The target, a TPR-repeat protein from Methanothrix harundinacea: MKRPSEALDCYDVAAGIDPTDGAVWRNRGTILQSLGRLEEAVESYDRALAIDPASADLWYIRGTALDGLMRHEEAIESYDSALAINPGDARSWNRKGDAFYKLGQHRKAVECYDKFIELSSR

The starting design, an 85-residue minibinder: MSEKDLSPEEKEFLKEIKEVLKLLKKNPDEAVEKLEKIGKVPDALKELIKKSKNYSSFIKRLNKKWKNLSDEEKIIIAKIIALLQ

Structure prediction before any mutation:
């Protein structure tokens, strides 16, 4: 597929064939996110998480879409779910810090960045 | 990363620093030469890069010095490091 909208059409067909395939919903969400359709992306990620709630990567990506919607408290909750599964994920610590920073909670942001730098130095 | 939160000057600065840090991995001497042309680099970060002969030693030195940085310095440097991830 050469274009995001064509990729989206293919994932819509695939979801119609097997709506219990979590990878289809995740991939649909990433295409929607690339198109700036962030509410629909979060909905797709939620469907993928209903199938496989133990995916740190899915929680992380959901958090990034929520940050794009300026829903930073919800994004932090999503990053916390990712960190509960994989506490060594430097990306989630960094994004959680960014979300706190955007909420004006700079001290909490720095606490997250402390972990981010520590993990990046390993 | 939300680039919408950055001024054009901040975007250019971060892009130049990202290139320097990528060069540390490949060609440290060229990285130091390029760093010295940027002119706006905080002295603490410039010193850390100059003392480091590769990215691995740079990130370890940064971690050791990290608690001594101000909150504002930590926020800026974390954003720079995230761009390399």
């Amino acid at each position: 597929m050469k274009r995001p909208s064509e990729a989206l059409d293919c994932y819509d067909v695939a979801a119609g064939i097997d709506p219990t395939d979590g990878a289809v919903w995740r991939n649909r969400g990433t295409i929607l996110q690339s198109l700036g359709r962030l509410e629909e992306a979060v909905e797709s990620y939620d469907r993928a998480l209903a199938i496989d709630p133990a995916s740190a990567d899915l929680w992380y990506i959901r958090g990034t879409a929520l940050d794009g919607l300026m829903r930073h408290e919800e994004a932090i909750e999503s990053y916390d779910s990712a960190l509960a599964i994989n506490p060594g994920d430097a990306r989630s610590w960094n994004r959680k810090g960014d979300a706190f920073y955007k909420l004006g909670q700079h001290r909490k942001a720095v606490e997250c960045y402390d972990k981010f730098i520590e993990l990046s130095s390993r | 990363m939300s680039e919408k939160d950055l001024s054009p000057e901040e975007k250019e600065f971060l892009k130049e620093i990202k290139e320097v840090l990528k060069l540390l991995k490949k060609n440290p001497d060229e990285a130091v030469e390029k760093l010295e042309k940027i002119g706006k680099v905080p002295d603490a970060l410039k010193e850390l890069i100059k003392k480091s002969k590769n990215y691995s030693s740079f990130i370890k030195r940064l971690n050791k010095k990290w608690k001594n940085l101000s909150d504002e310095e930590k926020i800026i440097i974390a954003k720079i490091i995230a761009l390399l991830q």

The site is the target's helical surface from about Asn94 to Ser121, where the aromatic Tyr101, Tyr113 and Phe116 and the aliphatic Val110 and Ile117 lie among charged residues such as Lys102 and Asp114. The binder faces it mainly with helices 4 and 5.

Every structure and outcome here comes from a model's prediction, and none is measured. Each candidate carries mutations in the binder and is compared with the reference, the best design so far.

Q: Would Asp5Asn + Lys60Thr + Lys74Glu + Lys79Leu be predicted to mature affinity?

A: No, predicted affinity erodes severely, and no reliable pose emerges. In the reference, Asp5 forms a salt bridge with the target's Lys102 and Lys74 forms one with its Asp114, while Lys60 and Lys79 only graze the target. Neutralising Asp5 and placing a glutamate opposite Asp114 would undo both pairings, a plausible cause, though no mutation is isolated.

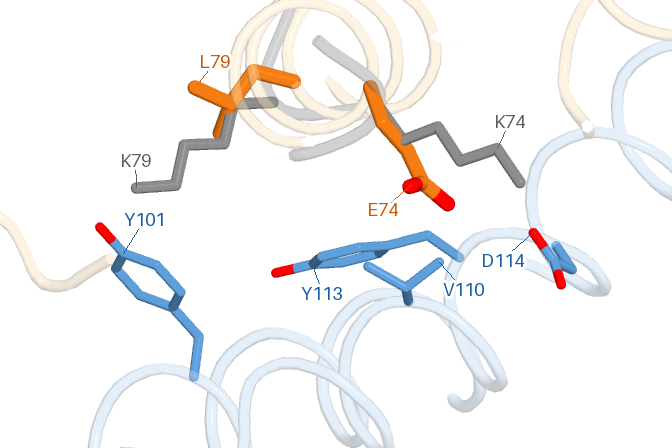
Lys74Glu and Lys79Leu are laid onto the earlier pose near the target's Tyr101, Val110, Tyr113 and Asp114, with old side chains gray, new ones orange and target residues blue. In every panel, a dashed line is a polar contact in that particular model; the text goes by what most predictions agree on, which may be fewer bonds.

Q: Would Ile59Leu + Ala82Gly be a gain or a loss for binding?

A: A predicted gain, and this candidate becomes the reference. Leu59, in helix 4, rests on the target's Ser120 and Ser121 as isoleucine did. Gly82, in helix 5, gives up alanine's packing on Phe116, merely brushing it and Asn94. Meanwhile the binder's Ile75 gains contact with His106, and its Lys79 settles against Tyr101. Helix 5 may seat better, but the credit belongs to the pair.

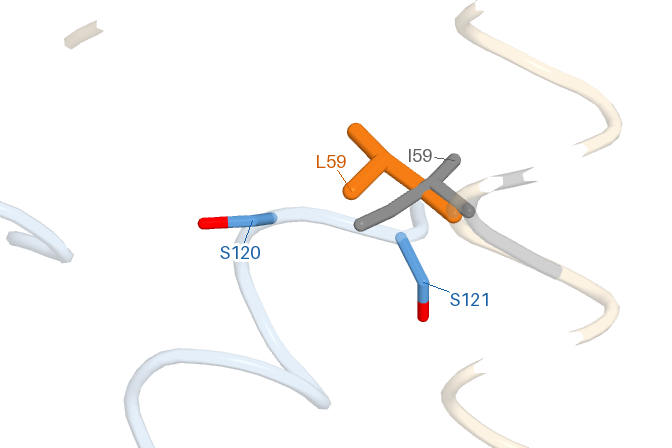
Ile59Leu is shown beside the target's Ser120 and Ser121.

Q: Would you keep Ile75Val + Ala78Gly + Ile81Thr + Gln85Ser or drop it?

A: Drop it; modelled binding suffers badly. All these side chains, along helix 5 and the tail, shrink. Val75 loses the target's His106 and Val110, Thr81 loses Ile117, and Ser85 hardly reaches Phe116. Gly78 trades packing on Tyr113 and Phe116 for a backbone hydrogen bond to Asn94. That bond and a new Lys74 contact with Val110 apparently cannot repay the lost nonpolar burial.

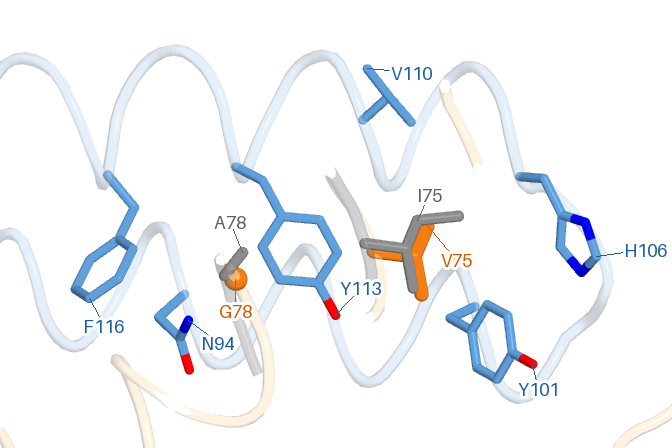
Ile75Val and Ala78Gly are shown with the target's Asn94, Tyr101, His106, Val110, Tyr113 and Phe116.

Q: Does Lys4Glu + Lys40Gly + Ile76Val + Lys79Met favour binding or disfavour it?

A: It favours predicted binding, and all four mutations enter the reference. Loop positions 4 and 40 and helix 5 position 76 make no lasting target contact before or after. Met79 lies against the target's Tyr101, as lysine did. An uncharged, flexible chain may suit that aromatic ring better, although this candidate cannot separate its effect from the others.

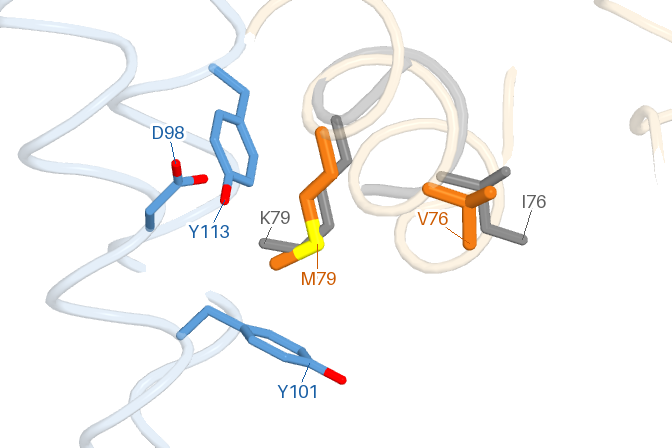
Lys79Met and Ile76Val are shown near the target's Asp98, Tyr101 and Tyr113.

Q: Is Leu83Asp a gain-of-affinity substitution?

A: No, computed affinity is about unchanged, so the reference stays. Neither leucine nor aspartate at this helix 5 position engages the target, which may explain why a charge is tolerated. Contacts appear elsewhere, from the binder's Met1, Lys60 and Asn63 to Tyr101, Ser121 and Ile117 respectively, without evident benefit.

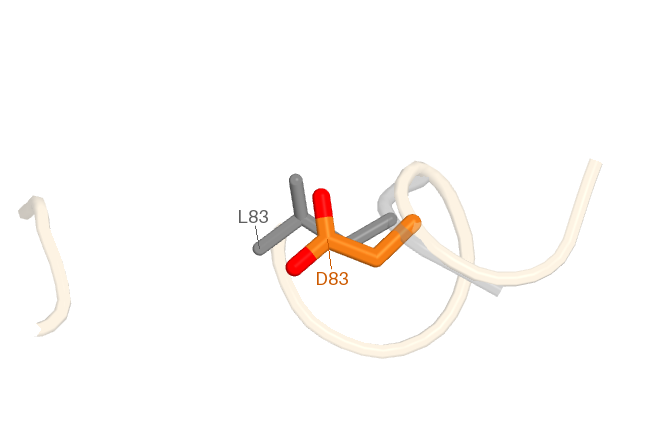
Leu83Asp is shown with no target residue close enough to draw.

Q: Does Leu59Val + Ile75Met confer improved recognition of the target?

A: No, predicted recognition worsens sharply. Yet Val59 still meets the target's Ser120 and Ser121, and Met75 still meets Tyr101, His106, Val110 and Tyr113, so the contacts alone do not explain it. Shape may matter: valine is shorter than leucine, and methionine lacks isoleucine's compact branching.

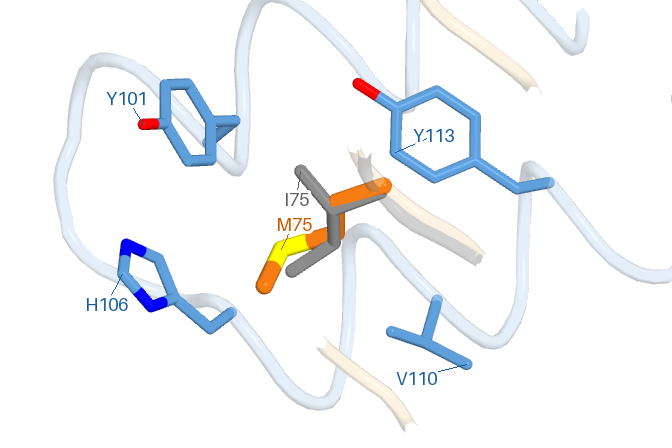
Ile75Met is shown among the target's Tyr101, His106, Val110 and Tyr113.

Q: Would Ser57Asp be considered an affinity-maturing change?

A: No, predicted affinity stays essentially flat, and the mutation is not carried forward. Position 57 belongs to helix 4 but has no settled contact with the target as either residue, so the new charge presumably has nothing there to pair with or repel.

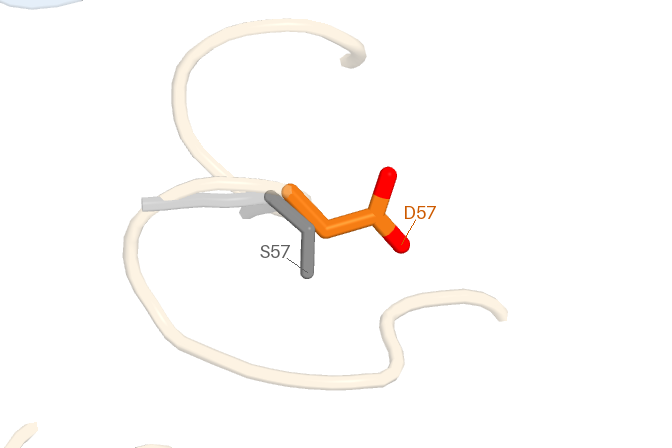
Ser57Asp is shown with no target residue within drawing range.

Q: Would Lys65Asn be a gain or a loss for binding?

A: A gain, by prediction, and Asn65 joins the reference. This mutation stands alone, so the credit is its own, but neither residue at this helix 4 position holds a contact with the target. Any effect through the binder's charge or the positioning of its neighbour Trp66 is conjecture.

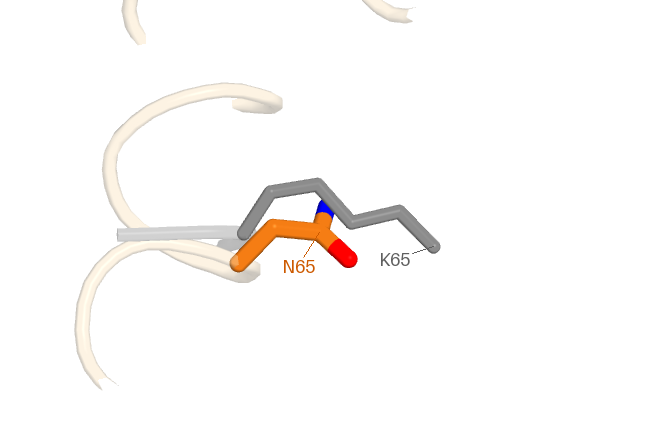
Lys65Asn is shown with no target residue near enough to include.

Q: Would you keep Leu69Phe or drop it?

A: Drop it; binding is expected to suffer. Position 69, in the loop between helices 4 and 5, stays clear of the target with either side chain, and the binder's Met1 even gains packing on Tyr101. The contacts offer no explanation, though a bulky ring might disturb the turn.

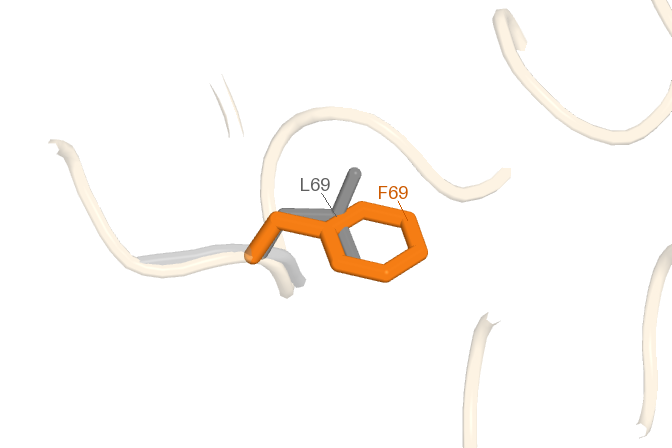
Leu69Phe is shown with no target residue close enough to draw.

Q: Does Met79Lys + Gln85Val favour binding or disfavour it?

A: It disfavours modelled binding. The restored Lys79 keeps contact with the target's Tyr101 and adds a salt bridge to Asp98. However, Val85 loses glutamine's packing on Phe116, and the binder's Met1 loses the backbone hydrogen bond to Asp98 that it makes in the reference. A new salt bridge need not outweigh what disappears alongside it.

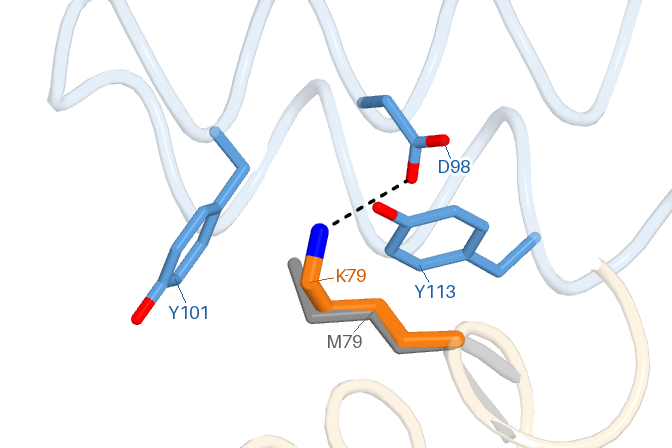
Met79Lys is shown with the target's Asp98, Tyr101 and Tyr113.

Q: Is Leu62Tyr a gain-of-affinity substitution?

A: No, it greatly reduces predicted affinity. Tyr62, in helix 4, still presses on the target's Ile117, but the surrounding interface loosens: Leu59 loses Ser121, Asn63 loses its hydrogen bond to Ser121, and Ile81 loses Ile117. New contacts between the binder's Asp5 and Lys102 do not compensate. The ring is probably too large for leucine's space and wedges the surfaces apart.

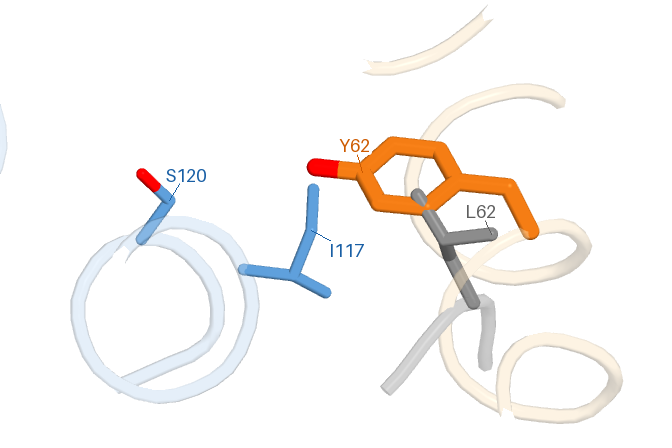
Leu62Tyr is shown beside the target's Ile117 and Ser120.

Q: Does Asn63Thr + Trp66Ile + Gly82Leu + Gln85Leu confer improved recognition?

A: No, computed recognition is far worse, with no trustworthy placement of the binder. In the reference, Trp66 on helix 4 covers the target's Tyr113, Asp114 and Ile117 and hydrogen-bonds to Asp114; isoleucine offers neither that broad ring nor its donor. Asn63's hydrogen bond to Ser121 is also at risk, and the two leucines could crowd Phe116. The blame cannot be apportioned.

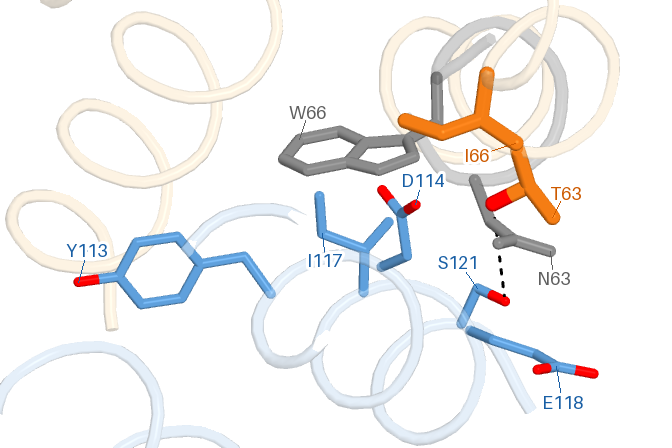
Trp66Ile and Asn63Thr are shown with the target's Tyr113, Asp114, Ile117, Glu118 and Ser121.

Q: Would Lys60Met be expected to mature affinity?

A: No, modelled affinity stays about level, and the reference stands. Lys60, in helix 4, donates a hydrogen bond to the backbone of the target's Ser121, whereas methionine only skims that residue. The bond seems to be worth little, perhaps because water competes for it at the edge of the site.

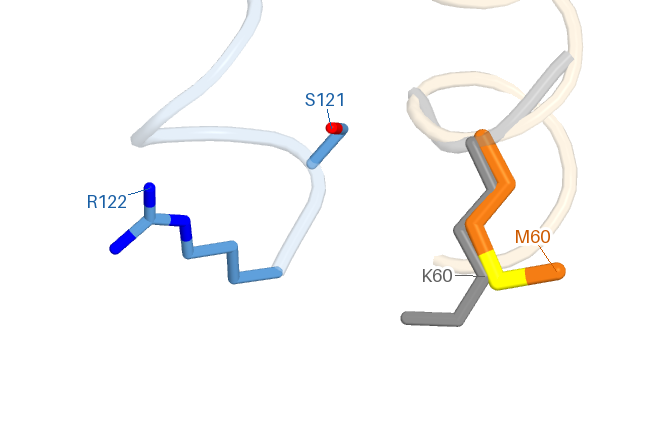
Lys60Met is shown near the target's Ser121 and Arg122.

Q: Would Leu62Ser + Lys74Arg be a gain or a loss for binding?

A: A predicted loss. Arg74 preserves the salt bridge with the target's Asp114, and the binder's Asp5 gains packing on Lys102, but small, polar Ser62 no longer reaches Ile117. That missing hydrophobic contact is the likelier cause, although arginine is not tested alone. Together with the tyrosine result, this suggests position 62 needs a nonpolar side chain of middling size.

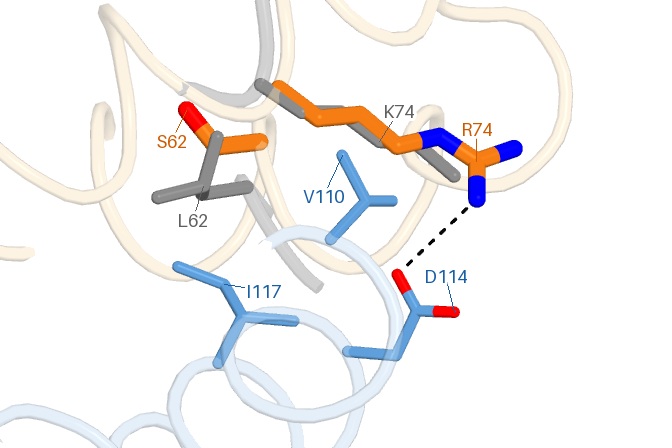
Lys74Arg and Leu62Ser are shown with the target's Val110, Asp114 and Ile117.

Q: Would you keep Leu6Tyr + Asp71Ile or drop it?

A: Drop it; predicted binding weakens. Loop position 6 stays off the target. In helix 5, Ile71 keeps aspartate's contact with Val110 and adds Arg107, while the binder's Lys74 also reaches Val110, so lost contacts are not the explanation. Removing an acid near the target's Arg107, its salt-bridge partner in the starting design, may cost something, or Tyr6 may be responsible.

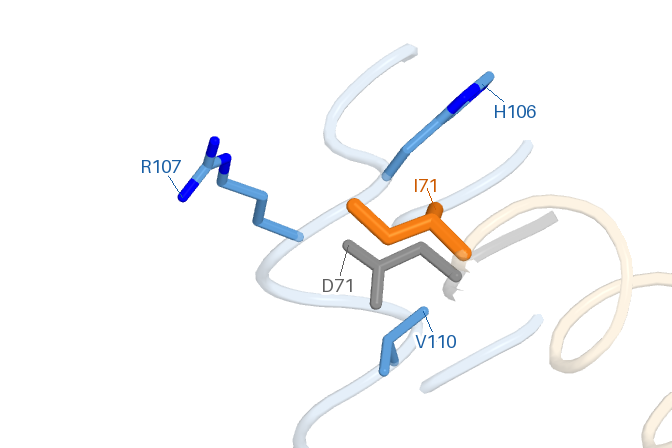
Asp71Ile is shown near the target's His106, Arg107 and Val110.

Q: Does Leu59Phe + Trp66Gln + Ile75Arg + Met79Glu favour binding or disfavour it?

A: It strongly disfavours computed binding, and no dependable pose is found. Arg75 would bring charge into isoleucine's place among the target's Tyr101, His106, Val110 and Tyr113, and Glu79 would sit near the like-charged Asp98. Gln66 surrenders tryptophan's ring, while Phe59 adds bulk against Ser120 and Ser121. Any of these could contribute.

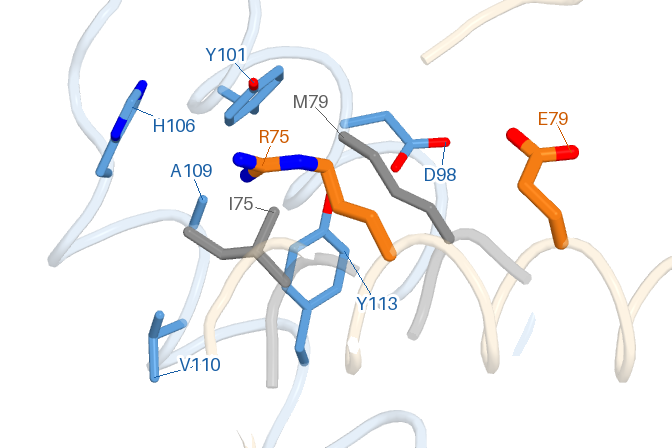
Ile75Arg and Met79Glu are laid onto the earlier pose near the target's Asp98, Tyr101, His106, Ala109, Val110 and Tyr113.

Q: Is Met1Gln + Asp5Ser + Lys60Gly + Asp71Thr a gain-of-affinity combination?

A: No, predicted affinity falls steeply. Gln1 leaves the target's Asp98 and just brushes Gln33 and Thr64, Ser5 loses the salt bridge to Lys102, Gly60 loses Ser121, and Thr71 scarcely meets Val110. Since Lys60's bond looks dispensable, the other losses are stronger suspects, though glycine could also destabilise helix 4.

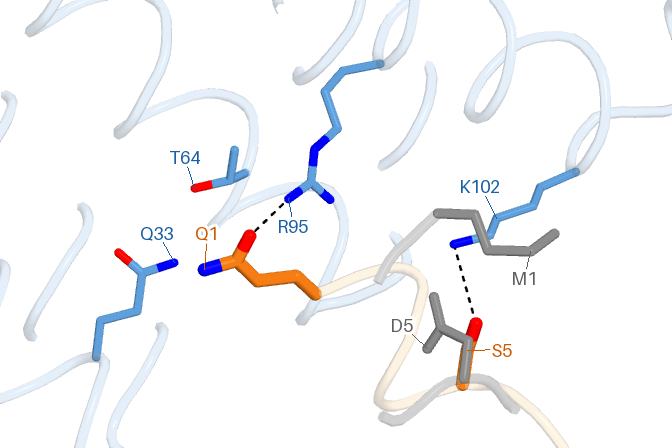
Met1Gln and Asp5Ser are shown with the old binder laid onto the new pose, near the target's Gln33, Thr64, Arg95 and Lys102.

Q: Does Leu6Tyr + Asp43Glu confer improved recognition of the target?

A: No, modelled recognition worsens. Neither loop position 6 nor helix 3 position 43 engages the target before or after, and the binder's Met1 gains packing on Asp98 and Lys102, so the contacts leave the decline unexplained. Both candidates with Leu6Tyr fare worse, which casts suspicion on it without isolating it.

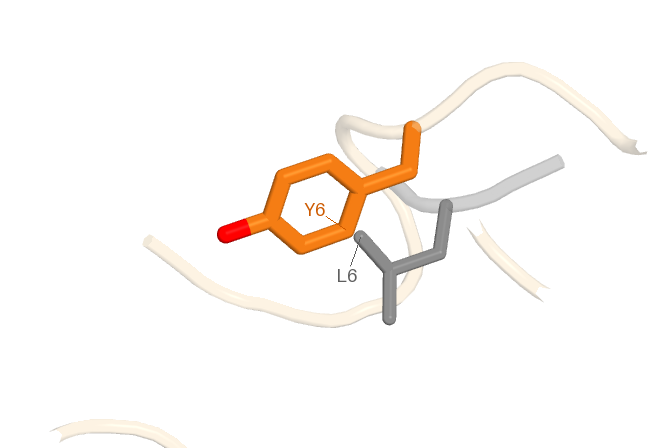
Leu6Tyr is shown with no target residue within drawing range.

The best design overall is therefore the reference reached with Lys65Asn, carrying Lys4Glu + Lys40Gly + Ile59Leu + Lys65Asn + Ile76Val + Lys79Met + Ala82Gly. It is predicted to bind far better than the start, with a confidently modelled interface.

Its sequence: MSEEDLSPEEKEFLKEIKEVLKLLKKNPDEAVEKLEKIGGVPDALKELIKKSKNYSSFLKRLNKNWKNLSDEEKIVIAMIIGLLQ

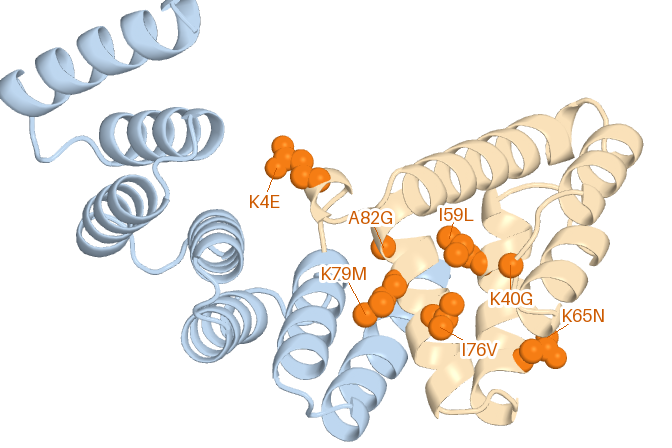
The whole final complex is shown with the target pale blue, the binder pale orange and the side chains that differ from the start as orange spheres.

What, then, does this target want? The predictions favour a closely fitted, largely nonpolar face. On binder helix 4, that means Leu59 against the target's Ser120 and Ser121, medium-sized Leu62 on Ile117, and Trp66 spanning Tyr113, Asp114 and Ile117. On helix 5 and the tail, it means branched Ile75 among Tyr101, His106, Val110 and Tyr113, Met79 on Tyr101, and Ala78, Ile81 and Gln85 around Phe116, with a small residue at 82.

Around that face, they favour keeping the binder's Asp5 opposite Lys102, a positive charge at 74 opposite Asp114, Asn63 bonded to Ser121, and Asp71 by Val110, though these are tested only in combinations. Asn65 helps for reasons unseen, while positions 57, 60 and 83 tolerate the single mutations tried. The predictions argue against aromatic bulk at 62 and 69, and probably at 6, and against combinations that shrink the nonpolar side chains, put charge among them or break the salt bridges.